Nanobody variants against a transposase IS200-like domain-containing protein

The starting design was a 124-residue nanobody (VHH) modelled with all three CDR loops against its target, a transposase IS200-like domain-containing protein from Pseudomonadota. Every structure and every effect on binding described here came from computation, with no experiment behind it.

Target sequence: MTNYRDNRVPGGTFFFTVRLLDRDSTLLTDHFSAFGEAMRQARVRKPFHVDAWVVLPDHAHAIWTLPPGDHDCASRWRAVKIAFSKALHKACLPGGAKAKGDAGTGDGTIWERHYRDYRVGDDEEYSSLIDYVHSNPMRHGFCQHPAEWPWSSLHRFVAAGFTPPARPLAPPPWMRPANQPTRKIRRQTTF

Starting nanobody sequence: QVQLVETGGGLVQPGGSLRLSCAASGFTLSLAPMGWARQVPGKGLEWVSYIAILGSTDYQSSVKGRFTISRDNAKSTVYLQMNSLKPEDTAVYYCARVRFTFTDSGTTLQGDYWGQGTQVTVSS

Modelled complex:
Amino acid sequence: MTNYRDNRVPGGTFFFTVRLLDRDSTLLTDHFSAFGEAMRQARVRKPFHVDAWVVLPDHAHAIWTLPPGDHDCASRWRAVKIAFSKALHKACLPGGAKAKGDAGTGDGTIWERHYRDYRVGDDEEYSSLIDYVHSNPMRHGFCQHPAEWPWSSLHRFVAAGFTPPARPLAPPPWMRPANQPTRKIRRQTTF
Amino acid sequence: QVQLVETGGGLVQPGGSLRLSCAASGFTLSLAPMGWARQVPGKGLEWVSYIAILGSTDYQSSVKGRFTISRDNAKSTVYLQMNSLKPEDTAVYYCARVRFTFTDSGTTLQGDYWGQGTQVTVSS
Repeated sequence: MTNYRDNRVPGGTFFFTVRLLDRDSTLLTDHFSAFGEAMRQARVRKPFHVDAWVVLPDHAHAIWTLPPGDHDCASRWRAVKIAFSKALHKACLPGGAKAKGDAGTGDGTIWERHYRDYRVGDDEEYSSLIDYVHSNPMRHGFCQHPAEWPWSSLHRFVAAGFTPPARPLAPPPWMRPANQPTRKIRRQTTF
Repeated sequence: QVQLVETGGGLVQPGGSLRLSCAASGFTLSLAPMGWARQVPGKGLEWVSYIAILGSTDYQSSVKGRFTISRDNAKSTVYLQMNSLKPEDTAVYYCARVRFTFTDSGTTLQGDYWGQGTQVTVSS
């Protein structure tokens, strides 16, 4: 396990999973530029540091560090999801969203309603989660080596001299149905 | 719906060449590792080669140096160029979308979608 302690930025640090409703979707990787622009817009509006990330065809994992005194992950993710959905709609692409009304789902019709978040506790857990994020495409069977997956922060870490994980990491225990044998997690988090 | 269609098989003399094509639809080819497998008469199904998302390739030892896998993402097509063909290359050749499975002993290839196959016969 690589120690990433020197990369950690001050403030509250959180791990996230966000998913599209359609588990067979490839929209996130098909339209990666639109997702990246949605992220850029969200960061300009309400700053945060993106410590690590990976984008899979139907979901993404990220580690963010928020500014001191700011705990608002929800409005940031809502902004990202809305901007991505609107970008697809404006381009007349499958899965785009129309302008949202007063109520509705809040983030368009293509996203699962809720995101899963987890506050990162210590440096060992931080390092483990970075390795999990970067190895996730291997876990899903898309590549043999994490550097073979283009939509990943791994490439920045390799350029900085870190050794990538050689094997996929299992999800941390808190991502599985806690204390419930074989039952699905009620929150819509997937690995 | 995912569909893989192989063409280009046929009868060829030993030492000859063939180029197999696999037309892919129902998914974004550039987002998937792809491979060729074959079923030799009297043997089970065996992997021949694969090509990773970013273009790196690997081959079964018996075909390395003779076969070349490639793909054209704009045409949604995967190719297998087979040179210096031998009678033992006679088989039904299948195109597959590949997934990797990690075990304690290493990495294995699995196909999650398969074509119907194309016959290659190498005979005098």

Numbering runs sequentially along each chain, with no antibody scheme. In CDR1, L31 rested against target T26, T29 and W151. In CDR2, I53 and L54 covered target E148 to P150, and Y50 hydrogen-bonded to target Q144. In CDR3, R99, F100 and T107 lay along the target's G141 to Q144 loop, F102 sat among target M138, Q144 and P168, and T103 made a backbone hydrogen bond to target R167. Each round mutated the best design so far, called the baseline, and was compared with it.

Round 1 made T28S in CDR1, and predicted binding was stronger. The threonine had grazed target T26 and D30, whereas serine, which keeps the hydroxyl but lacks the methyl, grazed only D30. These light contacts did not explain the gain. T28S was carried forward.

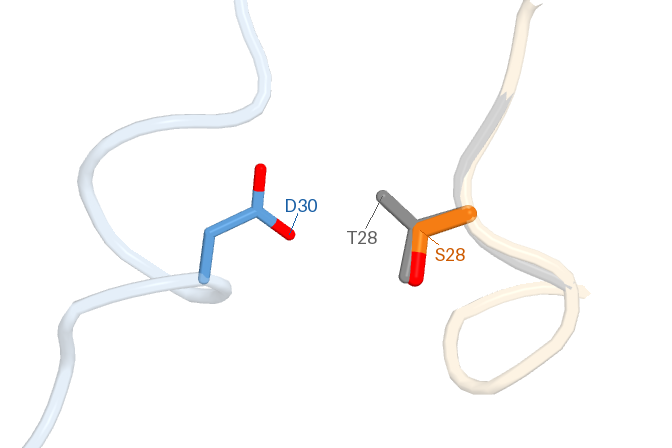
T28S beside target D30, with the old side chain in gray laid onto the new pose, the new side chain in orange and the target in blue. Each close-up shows one of several predicted models, with close polar atoms joined by dashes; some don't hold up in repeat predictions, and the text doesn't count them.

Round 2 combined V98I, F102Y and G111A in CDR3, and the variant was predicted to bind far worse. F102 had nestled against target M138, Q144 and P168, while V98 only brushed target G141 and G111 only brushed target R186 and R187. The variant could not be placed reliably on the target. Each mutation added bulk, but none could be blamed individually, and all were dropped.

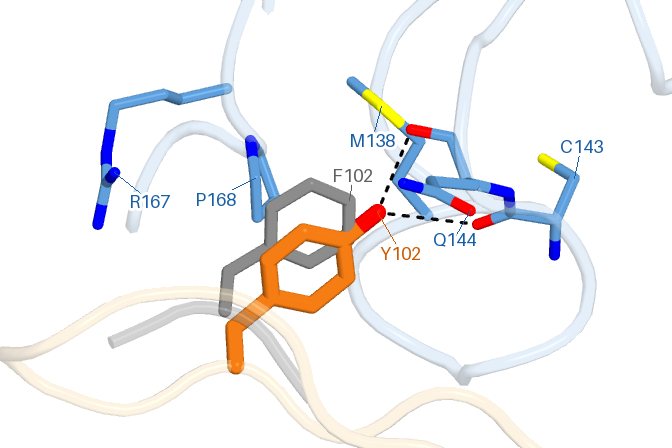
F102Y among target M138, Q144, R167 and P168.

In round 3, L31F in CDR1 made the modelled interaction much weaker. Leucine had fitted against the target's helical T26 and T29 and its W151. With phenylalanine, no dependable binding position emerged, perhaps because a rigid ring needed more room than this spot offered. The baseline stood.

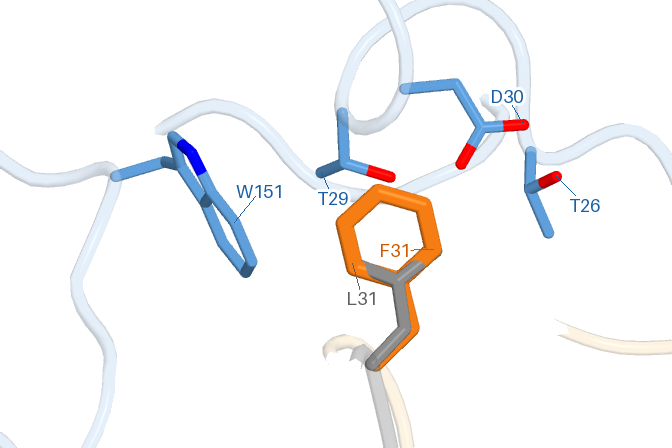
L31F laid onto the earlier pose, with target T26, T29, D30 and W151.

Round 4 tested Y50F in CDR2, with a strongly negative predicted effect. The mutation removed only the hydroxyl, the group that lets a tyrosine side chain hydrogen-bond, and the arrangement of the complex became uncertain. This suggested that the bond from Y50 to target Q144 was an important anchor. Y50 stayed.

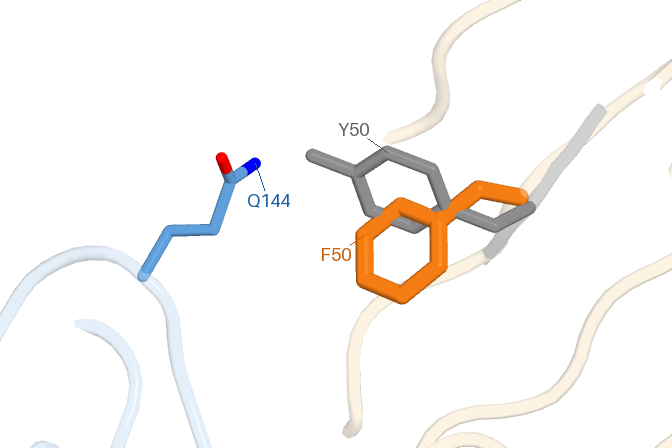
Y50F laid onto the earlier pose, next to target Q144.

Round 5 introduced I53H in CDR2, which was expected to reduce affinity sharply. Isoleucine had lain against the rings of target W149 and P150, and the histidine variant had no trustworthy placement. A flat, polar imidazole probably suited that nonpolar surface less well than an aliphatic side chain. It was not kept.

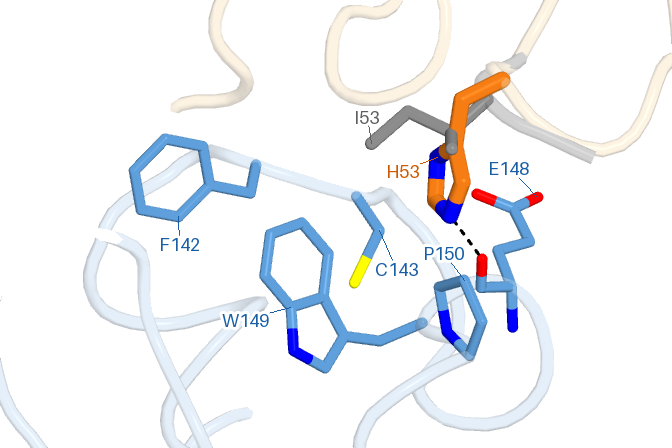
I53H with target F142, E148, W149 and P150.

With G111D in CDR3, round 6 gave much weaker predicted binding. Glycine had been in marginal contact with target R186 and R187. Although an acid might seem a natural partner for arginines, the variant yielded no reliable complex. The loop may have needed the small size or backbone freedom of glycine, which was retained.

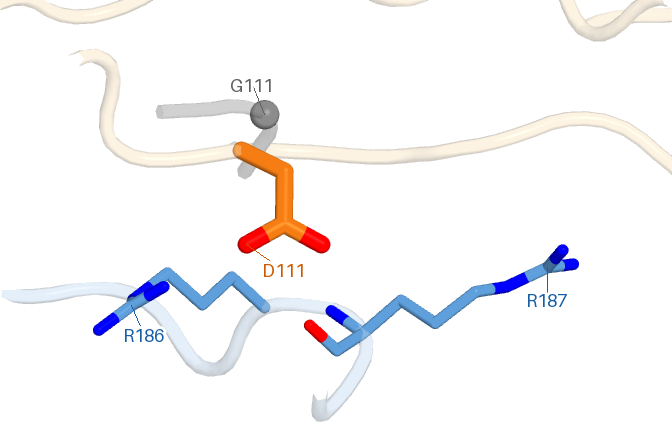
G111D laid onto the earlier pose, near target R186 and R187.

Round 7 brought together Y50N and L54V in CDR2 and T103Y in CDR3, and the modelled interaction got far weaker. In the baseline, Y50 bonded to target Q144, L54 leaned on target E148 and P150, and T103 had its backbone bond to target R167. The new contacts were too uncertain to read. Round 4 made the loss of Y50 a plausible cause, though this round did not isolate it. The set was discarded.

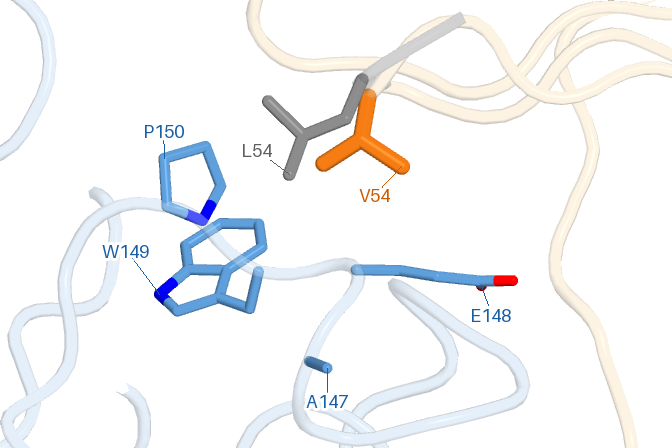
L54V laid onto the earlier pose, with target A147, E148, W149 and P150.

Round 8 made L31T in CDR1, and the predicted effect was positive. Threonine kept the contact with target W151 and gave up those with target T26 and T29. Meanwhile in CDR3, T108 came against target T190 and Q110 gained a hydrogen bond to target Q188. A smaller residue at position 31 may have let the nanobody settle differently, which would also fit the result with phenylalanine. L31T joined the baseline.

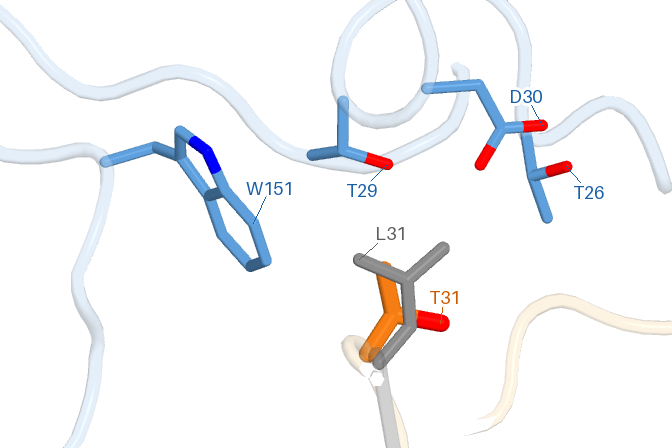
L31T with target T26, T29, D30 and W151.

The round 9 variant, R99Q in CDR3, was predicted to bind much worse. Arginine had stretched along target G141 and F142, and with glutamine the nanobody's position could not be established. The shorter, neutral side chain may have covered that loop less well, though the roles of length and charge were not separated. R99 remained.

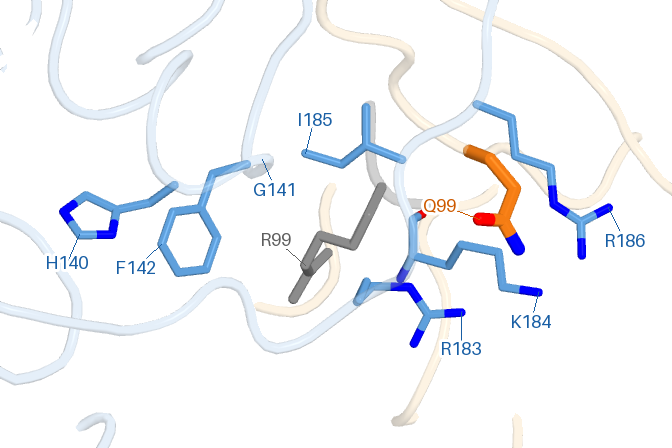
R99Q with target H140 to F142 and R183 to R186.

Round 10 applied F102Y, G111E and D112L to CDR3, and predicted binding was far weaker. In this baseline F102 still met target M138, Q144 and P168, G111 shared a backbone-to-backbone hydrogen bond with target R187, and D112 skimmed target K184 and R186. The variant gave no credible binding geometry and was set aside. Both variants containing F102Y had also replaced G111, so the tyrosine's own effect was unknown.

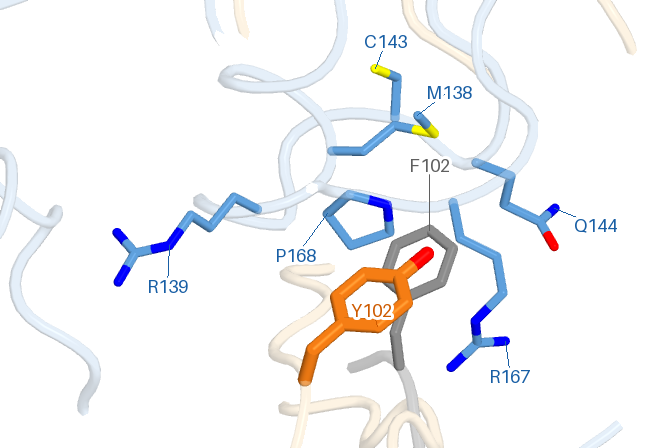
F102Y laid onto the earlier pose, among target M138, R139, Q144 and P168.

Round 11 paired I53V and S56R in CDR2 with Q110R in CDR3, a combination expected to enhance affinity. V53 kept the contacts with target W149 and P150 despite being a carbon smaller. Where S56 had hardly reached the target's helical E148, the long, positive R56 formed a salt bridge with it. R110 still lay against target Q188 but lost the glutamine's hydrogen bond to it and its contact with target I185. Contacts from framework W47 to target T189 and from Y50 to target F191 also disappeared. The salt bridge was a plausible contributor, but the gain belonged to the set, and all three were carried forward.

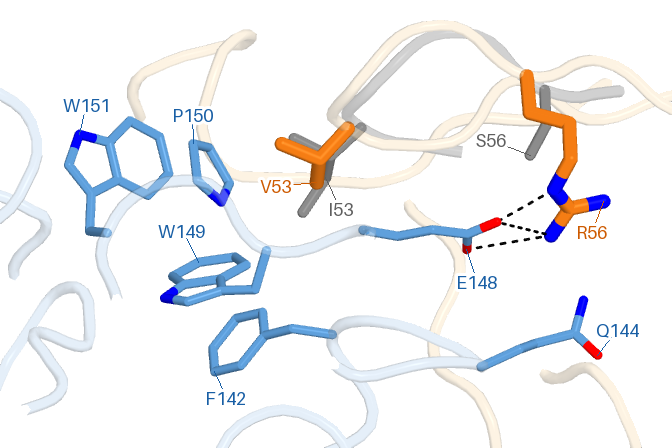
I53V and S56R with target F142, Q144 and E148 to W151.

In round 12, V53W in CDR2 had a large negative predicted effect. Valine had sat against target W149 and P150, and the tryptophan variant found no well-defined position. Taken with the histidine result, this suggested a space that accepted compact aliphatic side chains and had little room for rings. V53 was kept.

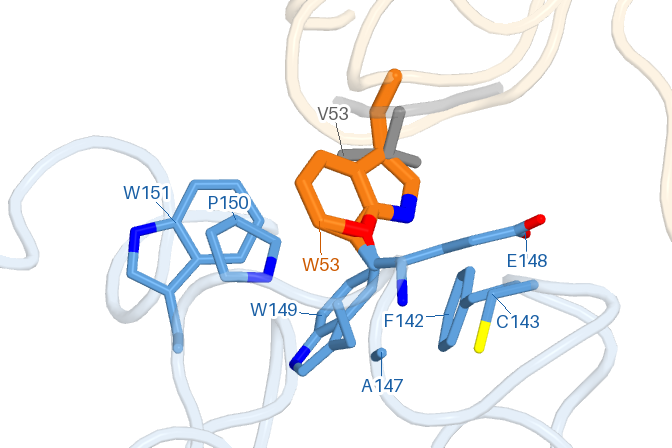
V53W with target F142, C143 and A147 to W151.

Round 13 made F102I, R110Q and Y113W in CDR3, and the modelled interaction got weaker. I102 touched target M138, Q144 and P168, as phenylalanine had. Position 110 moved from target Q188 to T190, and W113 reached target R186, whereas Y113 had lacked a consistent partner. Isoleucine may have filled its site less fully, but the contacts did not identify the cause. The baseline was unchanged.

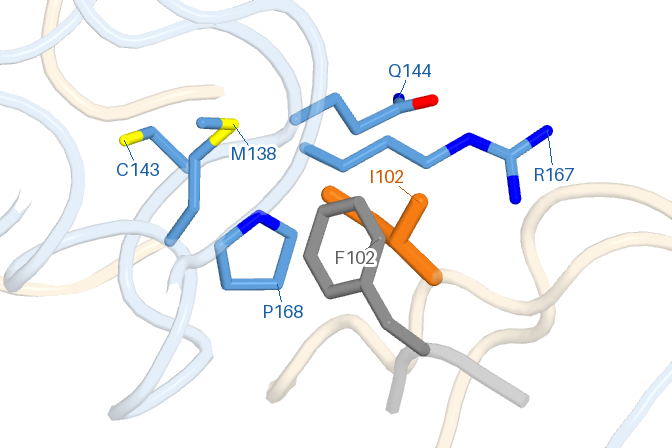
F102I among target M138, Q144, R167 and P168.

Round 14 tested R56G in CDR2, which was expected to reduce affinity. The salt bridge to target E148 vanished, and glycine made no lasting contact in its place. The contacts from W47 to target T189 and from Y50 to target F191 returned without making up the loss. This single mutation supported a contribution from R56 itself, which stayed in the baseline.

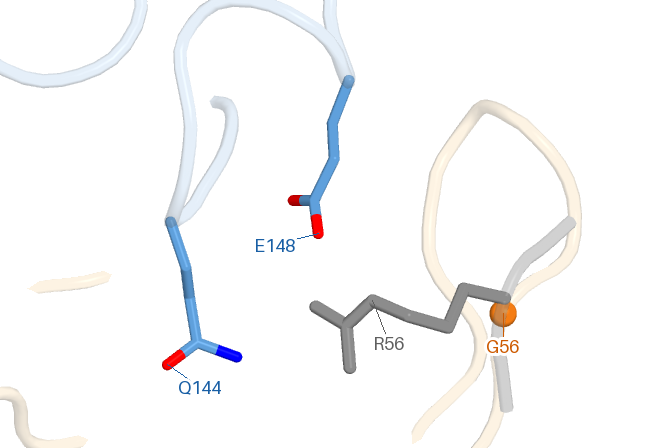
R56G near target Q144 and E148.

After L54K in CDR2, in round 15, predicted binding was weaker. Lysine lay against target E148 and P150 just as leucine had, and no salt bridge appeared despite the neighbouring acid. Branched, nonpolar leucine probably made the better cover for the proline ring, and it was retained.

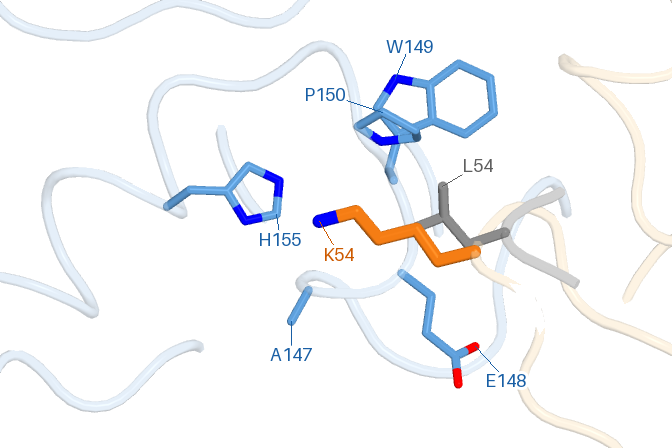
L54K with target A147 to P150 and H155.

Round 16 made T103Y alone in CDR3, leaving predicted binding about the same. The backbone hydrogen bond to target R167 persisted, as suits a contact that does not depend on the binder's side chain. This hinted that the loss in round 7 lay with the other mutations, although the baseline had since changed. T103Y was not adopted.

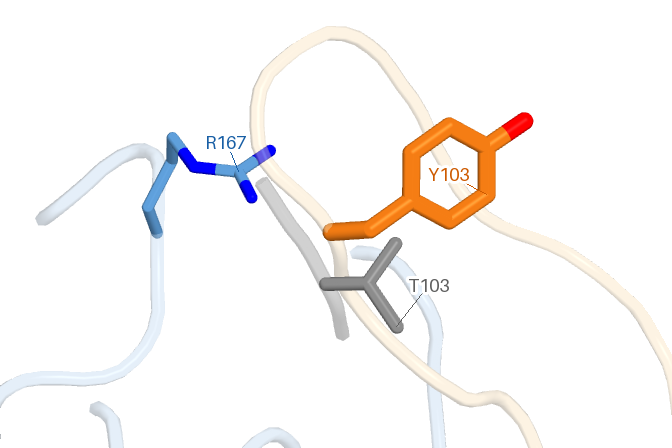
T103Y beside target R167.

Round 17 tested G111E alone in CDR3, and the variant was predicted to bind worse. Glycine in this baseline lightly touched target Q188, while glutamate found no stable partner. As with aspartate, an acidic side chain may have disturbed the loop while offering nothing in return. G111 remained.

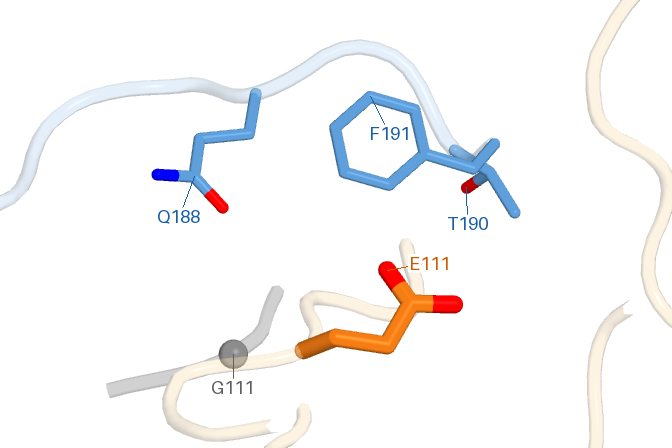
G111E near target Q188, T190 and F191.

The best design overall was the one from round 11, carrying T28S, L31T, I53V, S56R and Q110R. It was predicted to bind far better than the start, and its interface was modelled with moderate confidence. In that model, S28 hydrogen-bonded to target D30, P33 in CDR1 touched target F142, and framework W47 touched target F191.

Final nanobody sequence: QVQLVETGGGLVQPGGSLRLSCAASGFSLSTAPMGWARQVPGKGLEWVSYIAVLGRTDYQSSVKGRFTISRDNAKSTVYLQMNSLKPEDTAVYYCARVRFTFTDSGTTLRGDYWGQGTQVTVSS

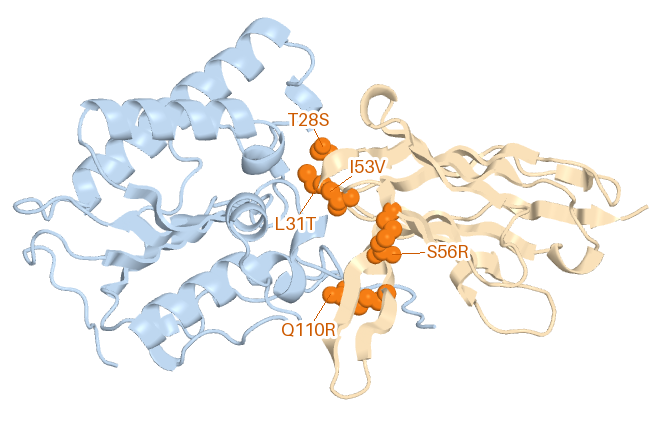
The whole final complex, with the target in pale blue, the nanobody in pale orange and the side chains that differ from the start as orange spheres.

The predictions favored a binder that held the target's G141 to Q144 loop, with the Y50 hydroxyl bonded to target Q144 and the long R99 across target G141 and F142. F100 and F102 added aromatic packing there, although F100 was never varied and F102 was changed only alongside other residues. On the target's E148 to W151 stretch, the preference was for a compact aliphatic residue at binder position 53, leucine at 54, an arginine at 56 to pair with target E148, and a small residue such as threonine at 31. Serine was favored over threonine at binder position 28 and glycine fared best at 111, while 103 tolerated tyrosine and the separate value of R110 was unresolved. The changes to avoid, by these predictions, were rings at 31 or 53, loss of the hydroxyl at 50, lysine at 54, removal of the arginines at 56 or 99, and acids at 111, even where an opposite charge on the target lay nearby.